The surface this binder covers is mostly a greasy patch on the target's helices, with polar and charged residues around its edge and in the neighboring loops. The target is a bacterial branched-chain-amino-acid aminotransferase, an enzyme that moves amino groups between branched-chain amino acids and their keto acids. The binder is a 63-residue minibinder made of three helices. Nobody has measured any of this: the structures and the binding outcomes are all computed predictions.

Target sequence: MVAAWEWGAYLGAENLKRGIRVRISSFTRHHVNAAMCKAKANGNYINSMLALQEALTGGYDEAVLLDTEGFVAEGSGENIFIVRRGVIYTPDLSSALEGITRETILELADELGFVVKEKRITRDELYVADEAFFTGTAAEVTPIREVDDRTIGAGGRGPITEKLQALFFEQVQGRRSAHPDWLTLVR

Starting binder: SQEEYKEILDAVANLFRLMLENGIEPSEEFFMFIMRLIREGGRKYPEYATDFLIRLQMIAASN

The predicted pose of the binder on its target:
Amino acid sequence: MVAAWEWGAYLGAENLKRGIRVRISSFTRHHVNAAMCKAKANGNYINSMLALQEALTGGYDEAVLLDTEGFVAEGSGENIFIVRRGVIYTPDLSSALEGITRETILELADELGFVVKEKRITRDELYVADEAFFTGTAAEVTPIREVDDRTIGAGGRGPITEKLQALFFEQVQGRRSAHPDWLTLVR
Amino acid sequence: SQEEYKEILDAVANLFRLMLENGIEPSEEFFMFIMRLIREGGRKYPEYATDFLIRLQMIAASN
């Protein structure tokens, strides 16, 4: 069965401006290299799904998982970025999985002249960030307004997040206009 | 609807079990589809979503 998606702004246009509420999960992100067998790979996906459901049951919109050493890793199906004093940070690949949308955001940030650093991010650094956002194919660029009931920055989409989101959205619209057949998966 | 959601979850769990029993590795697209099901119904029907995920975990552990 193919699930139908609504594309574009209706994927949470209000959340794209307001941002979402996030919970740090009790589930731990397993290291990618440790999931070399088929059974371990399946367990990683299910682990992420359990983290998401934990957050949803708690009244949040999404989860953030920590790695086994307690550093911020990623959302249940998204990469995470934070902004502090004008610098963009994202977990390095020891903590998080690579992603096409992650790589796109890194390229767009460079084009806009923003400094991006890939490093291990502590839980506290997330709480005190000026901005935070998720990236992923479904999430696009989604601001995070709260983590564990603590307000991030001003409590909404920050200015750097807004610029990246706008540029990313232009890329998506350009691809849709050039490739109308991409919509055949929507039912 | 609640009934439709449960039916979809049951069907997906059965498919996952059959895949693993026959040595078929589920694709990334299959898991991404499940994630979308959780995002769409997990807040409204948390007990169904949770029971479903526990079933998936048990199926994975058995294979």

In the starting model, the center of the patch is the target's Ile46, Met49, Leu50 and Leu52. The binder's middle helix does most of the work there: Phe31, Ile34, Met35 and Ile38 lie against it, while Arg39 pairs with the target's Glu62 and Glu78 and Arg43 pairs with the target's Asp61. Helix 3 adds Ala49, Leu53 and Leu56, helix 1 adds Phe16, and Glu25 sits in a loop beside the target's Lys38. Each mutant below carries one mutation and is compared with the parent, meaning the best design so far.

Should the binder carry F33Y, its affinity for the target is predicted to rise. Position 33 is on the middle helix, but neither the original Phe33 nor the new Tyr33 holds a steady contact with the target. The mutation adds a hydroxyl to an aromatic ring and changes nothing visible at the interface, so the contacts don't explain the gain. F33Y goes into the parent.

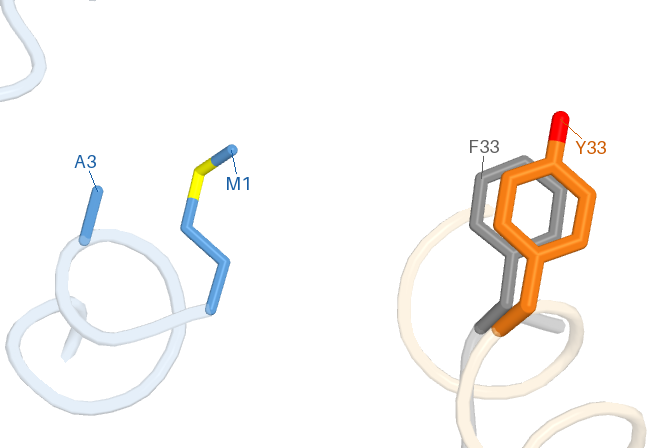
Close-up of F33Y, with the old side chain in gray, the new one in orange and the target's residues, Met1 and Ala3, in blue. These views use one predicted model apiece and draw its polar contacts as dashes; a bond that most other predictions lack is treated as absent in the text.

L53R in the binder is expected to lower affinity for the target, and by a large margin. In the parent, Leu53 on helix 3 rests against the target's Met49, Leu50 and Gln53. Arg53 still touches all three and even hydrogen-bonds to Gln53, but the whole binder shifts in the model, and Phe16 loses the target's Ile46. The likely reason is that a charged side chain is a poor match for greasy Met49 and Leu50. The parent stays as it was.

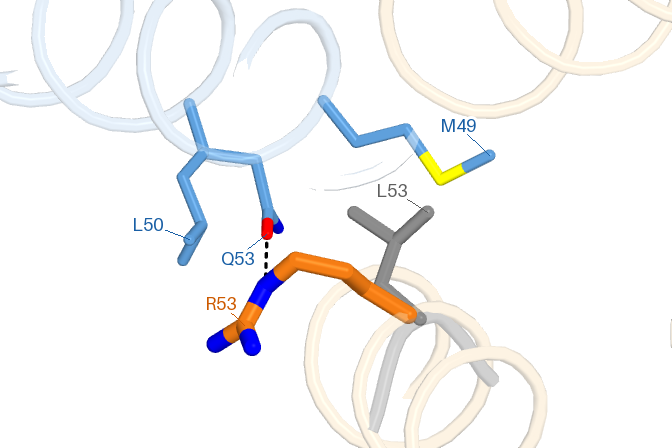
Close-up of L53R, with the old binder laid onto the new pose and the target's Met49, Leu50 and Gln53 drawn.

I38F, applied to this binder, yields what is predicted to be a much looser binder of the target. Ile38, on the middle helix, sits against the target's Leu52 and Gln53. Phe38 gives up both and leans on Met49 instead, and Phe16 again loses Ile46. Arg43 picks up a hydrogen bond to the backbone of the target's Leu56, which evidently doesn't compensate. My inference is that the bulkier ring can't settle where isoleucine did. The mutation is dropped.

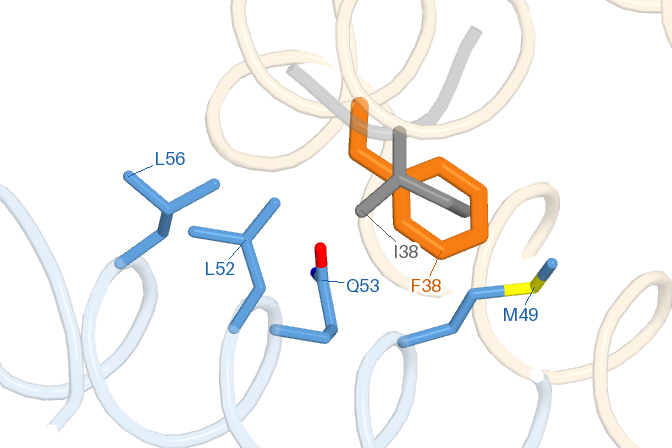
Close-up of I38F, with the target's Met49, Leu52, Gln53 and Leu56 drawn.

As a result of A60D, affinity toward the target is gained, according to the prediction. Ala60, near the end of helix 3, has only marginal contact with the target's Ala39, Asn42 and Ile46. Asp60 hydrogen-bonds to Asn42 and lies against Ile46. In the same model, the binder's Glu25 forms a salt bridge with the target's Lys38. A plausible reason for the gain is that a polar side chain gives the target's polar Asn42 a partner that alanine could not. The parent now carries F33Y/A60D.

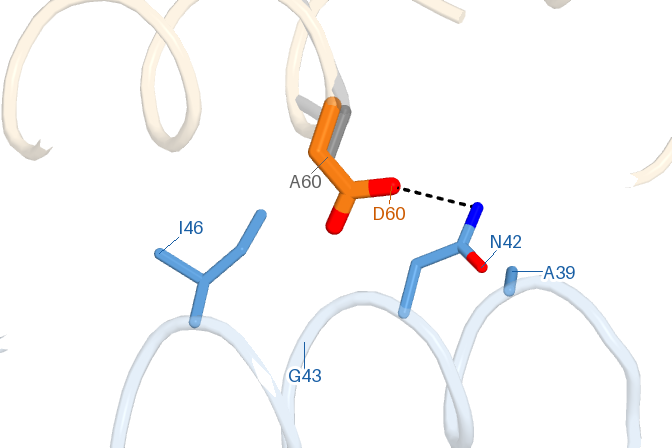
Close-up of A60D, with the target's Ala39, Asn42, Gly43 and Ile46 drawn.

If E25Q is introduced, the predicted verdict for binding is no change. Glu25, in the loop before the middle helix, touches the target's Lys38 and forms a salt bridge with it. Gln25 has no charge, so the salt bridge goes, but it stays against Lys38 and hydrogen-bonds to the target's Asn42. One polar contact seems to stand in for the other. The parent keeps Glu25.

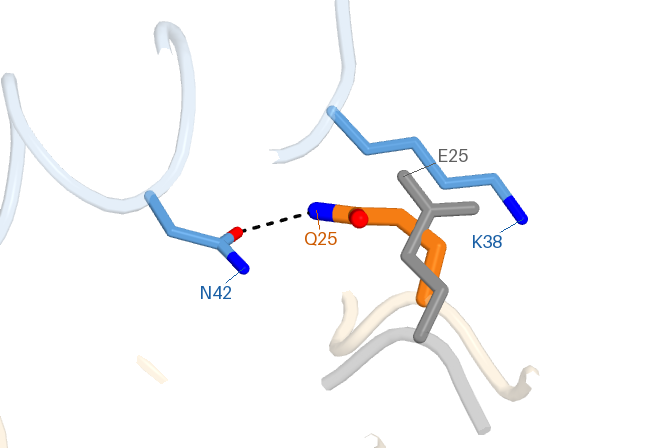
Close-up of E25Q, with the target's Lys38 and Asn42 drawn.

F31N was evaluated for its effect on binding to the target, and the computed call is unfavorable. Phe31, on the middle helix, covers the target's Asn42, Tyr45 and Met49. Asn31 still reaches Tyr45 and Met49 but not Asn42, and Glu25 lets go of Lys38 entirely. Pro26 and Ile38 gain contacts, with Asn42 and Met49 respectively. The probable reason is that asparagine is small and polar, so it offers Tyr45 and Met49 much less greasy surface. The parent keeps Phe31.

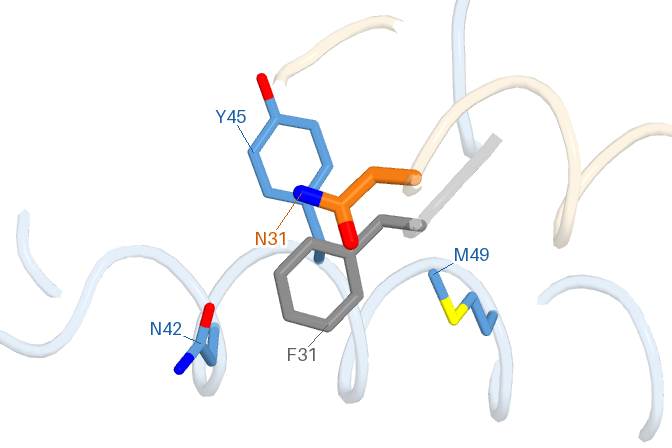
Close-up of F31N, with the target's Asn42, Tyr45 and Met49 drawn.

Should the binder carry R43M, its affinity for the target is predicted to fall a long way. Arg43, toward the end of the middle helix, forms a salt bridge with the target's Asp61, and its side chain hydrogen-bonds to the backbone of Tyr60. Met43 loses both and only rests against the target's Leu56. Methionine has no charge to offer Asp61, which probably accounts for the drop. This mutant is set aside.

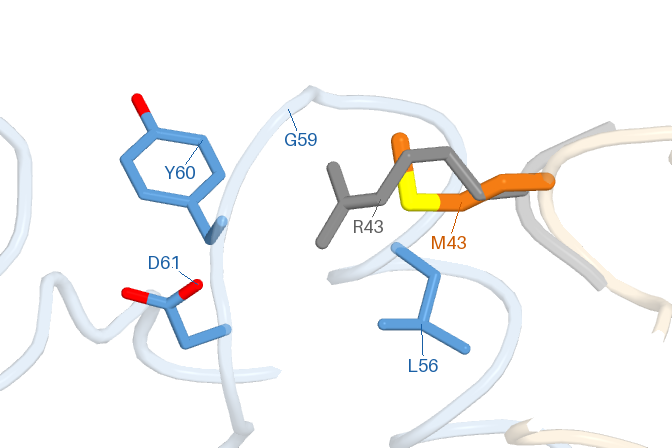
Close-up of R43M, with the target's Leu56, Gly59, Tyr60 and Asp61 drawn.

E40A in the binder is expected to leave affinity for the target intact. Glu40 is on the middle helix but has no steady contact with the target, and neither does Ala40. The one change is elsewhere, where Glu25 loses its salt bridge with the target's Lys38. With nothing lost at position 40 itself, a flat result is unsurprising. The parent is unchanged.

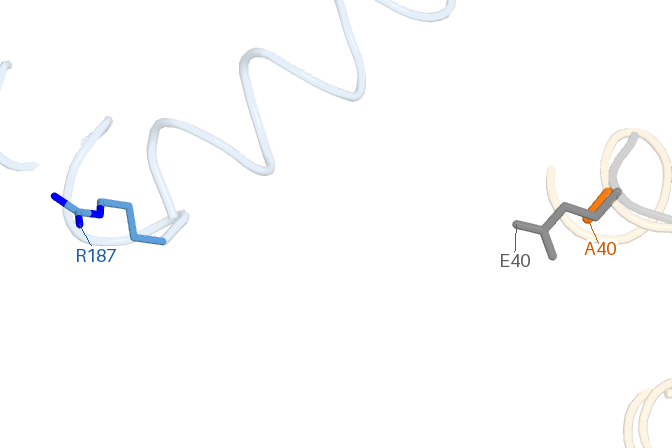
Close-up of E40A, with the target's Arg187 drawn.

R43K, applied to this binder, yields a binder predicted to be equivalent to the parent. Lys43 keeps the salt bridge with the target's Asp61 and the hydrogen bond to the backbone of Tyr60, and it also touches Leu56. The Glu25 salt bridge with Lys38 disappears here too. Set beside R43M, this suggests that the positive charge is what counts at position 43, more than arginine in particular. Arg43 stays in the parent.

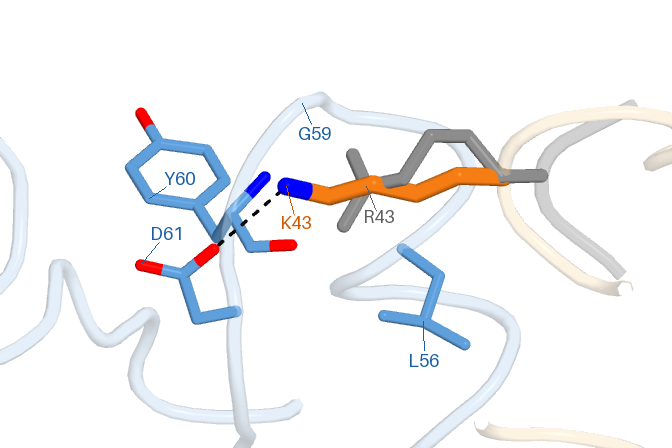
Close-up of R43K, with the target's Leu56, Gly59, Tyr60 and Asp61 drawn.

As a result of F31L, affinity toward the target is neither gained nor lost in the prediction. Leu31 keeps the target's Tyr45 and Met49 and loses Asn42, just as Asn31 did. Pro26 now touches Asn42, and Met35 reaches Ser48. Since both replacements lose Asn42 but only asparagine is predicted to hurt, greasy character at position 31 seems to matter more than that one contact. The parent keeps its phenylalanine.

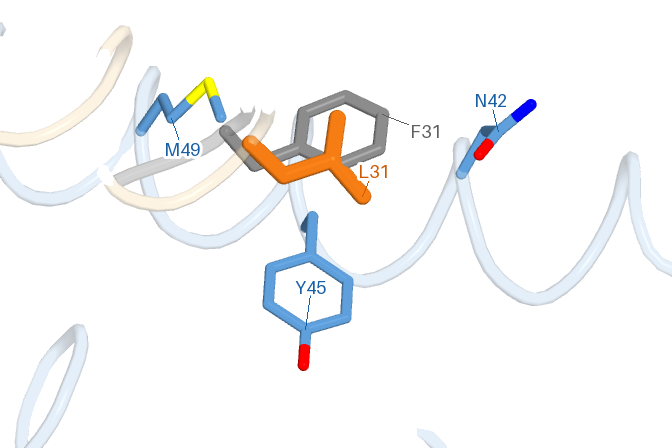
Close-up of F31L, with the target's Asn42, Tyr45 and Met49 drawn.

If P46L is introduced, the predicted verdict for binding is a large impairment. Pro46, early in helix 3, sits against the target's Thr57, and Leu46 does the same. The losses are further along the helix: Ala49 no longer touches the target's Gln53, and Leu56 no longer touches Ile46. Replacing a rigid proline may let helix 3 sit differently, though the contacts can't prove it. The parent keeps Pro46.

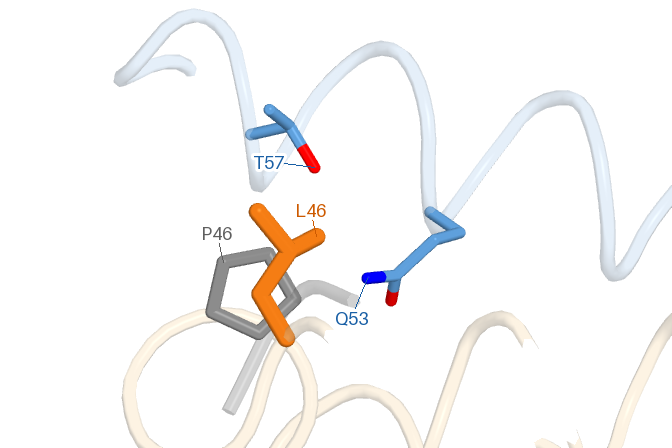
Close-up of P46L, with the target's Gln53 and Thr57 drawn.

M35F was evaluated for its effect on binding to the target, and the predicted call is favorable. Met35, in the middle helix, lies against the target's Met49 and Leu52. Phe35 holds on to both and also covers Ser48 and Ser76. The likely reason is that the larger aromatic side chain simply covers more of the target from the same position. The parent becomes F33Y/A60D/M35F.

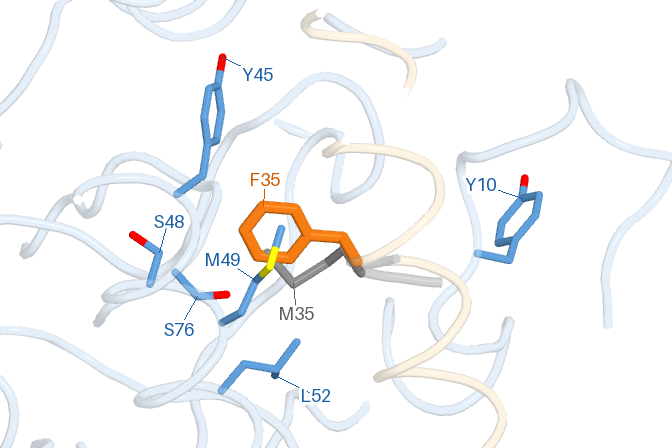
Close-up of M35F, with the target's Tyr10, Tyr45, Ser48, Met49, Leu52 and Ser76 drawn.

Should the binder carry E40A, now tried in the updated parent, its affinity for the target is predicted to hold steady. As in the earlier background, neither Glu40 nor Ala40 has a steady contact with the target, and Glu25 loses its salt bridge with Lys38. Position 40 looks tolerant of this swap with either residue at position 35. The parent is unchanged.

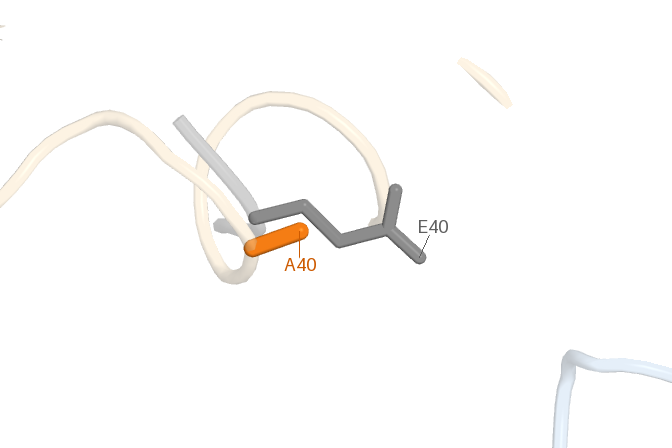
Close-up of E40A in the updated parent, where no target residue is close enough to be drawn.

L53D in the binder is expected to lower affinity for the target severely. Asp53 still touches the target's Met49 and Leu50 but loses Gln53. Elsewhere, Phe16 loses Asn42 and Pro46 loses Thr57, while Ile38 gains Met49. Arginine and aspartate carry opposite charges and both are predicted to do badly here, so the trouble is probably charge against a greasy surface, whatever its sign. Leu53 stays.

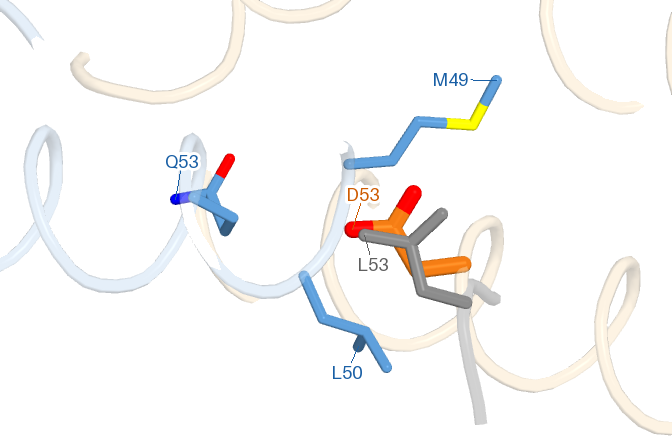
Close-up of L53D, with the target's Met49, Leu50 and Gln53 drawn.

L56M, applied to this binder, yields a binder of the target that is predicted to match the parent. Leu56, on helix 3, rests against the target's Ile46, and Met56 does the same. Both side chains are greasy and similar in size, which fits the flat result. The parent keeps Leu56.

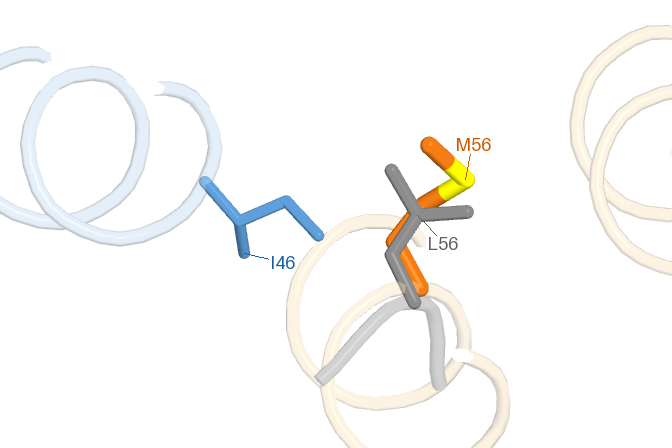
Close-up of L56M, with the target's Ile46 drawn.

That leaves F33Y/A60D/M35F as the best design overall, predicted to bind far better than the starting binder.

Final binder: SQEEYKEILDAVANLFRLMLENGIEPSEEFFMYIFRLIREGGRKYPEYATDFLIRLQMIDASN

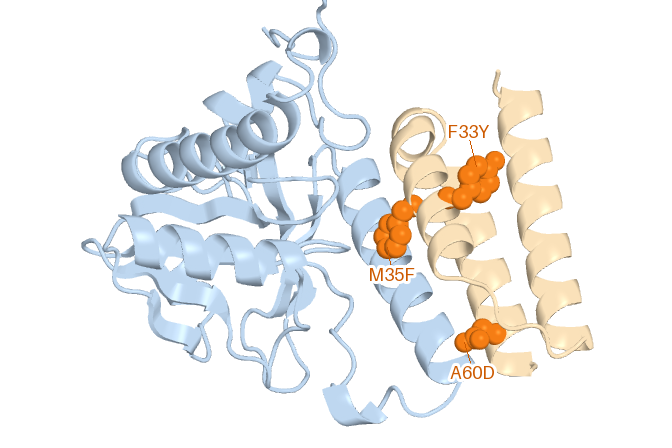
The whole final complex, with the target in pale blue, the binder in pale orange and the side chains that differ from the start as orange spheres.

So what does this target want from a binder? The predictions favor a greasy middle helix against the target's Tyr45, Met49 and Leu52. Position 31 wants a greasy side chain, with phenylalanine and leucine about equal; position 35 does better with phenylalanine than methionine; position 38 prefers isoleucine to phenylalanine, so extra bulk helps at one spot and hurts at another. On helix 3, keep leucine at 53 and avoid a charge of either sign, keep a greasy residue at 56, and leave Pro46 alone, at least as far as leucine is concerned. Around the edge, position 43 needs a positive charge for the target's Asp61, and an aspartate at 60 suits Asn42.

The salt bridge from Glu25 to the target's Lys38 looks dispensable, since several mutants lose it with no predicted cost. Arg39 keeps its salt bridges with Glu62 and Glu78 in the final model, but it was never mutated, so its importance is untested. Tyrosine at 33 is favored too, for reasons the contacts don't show.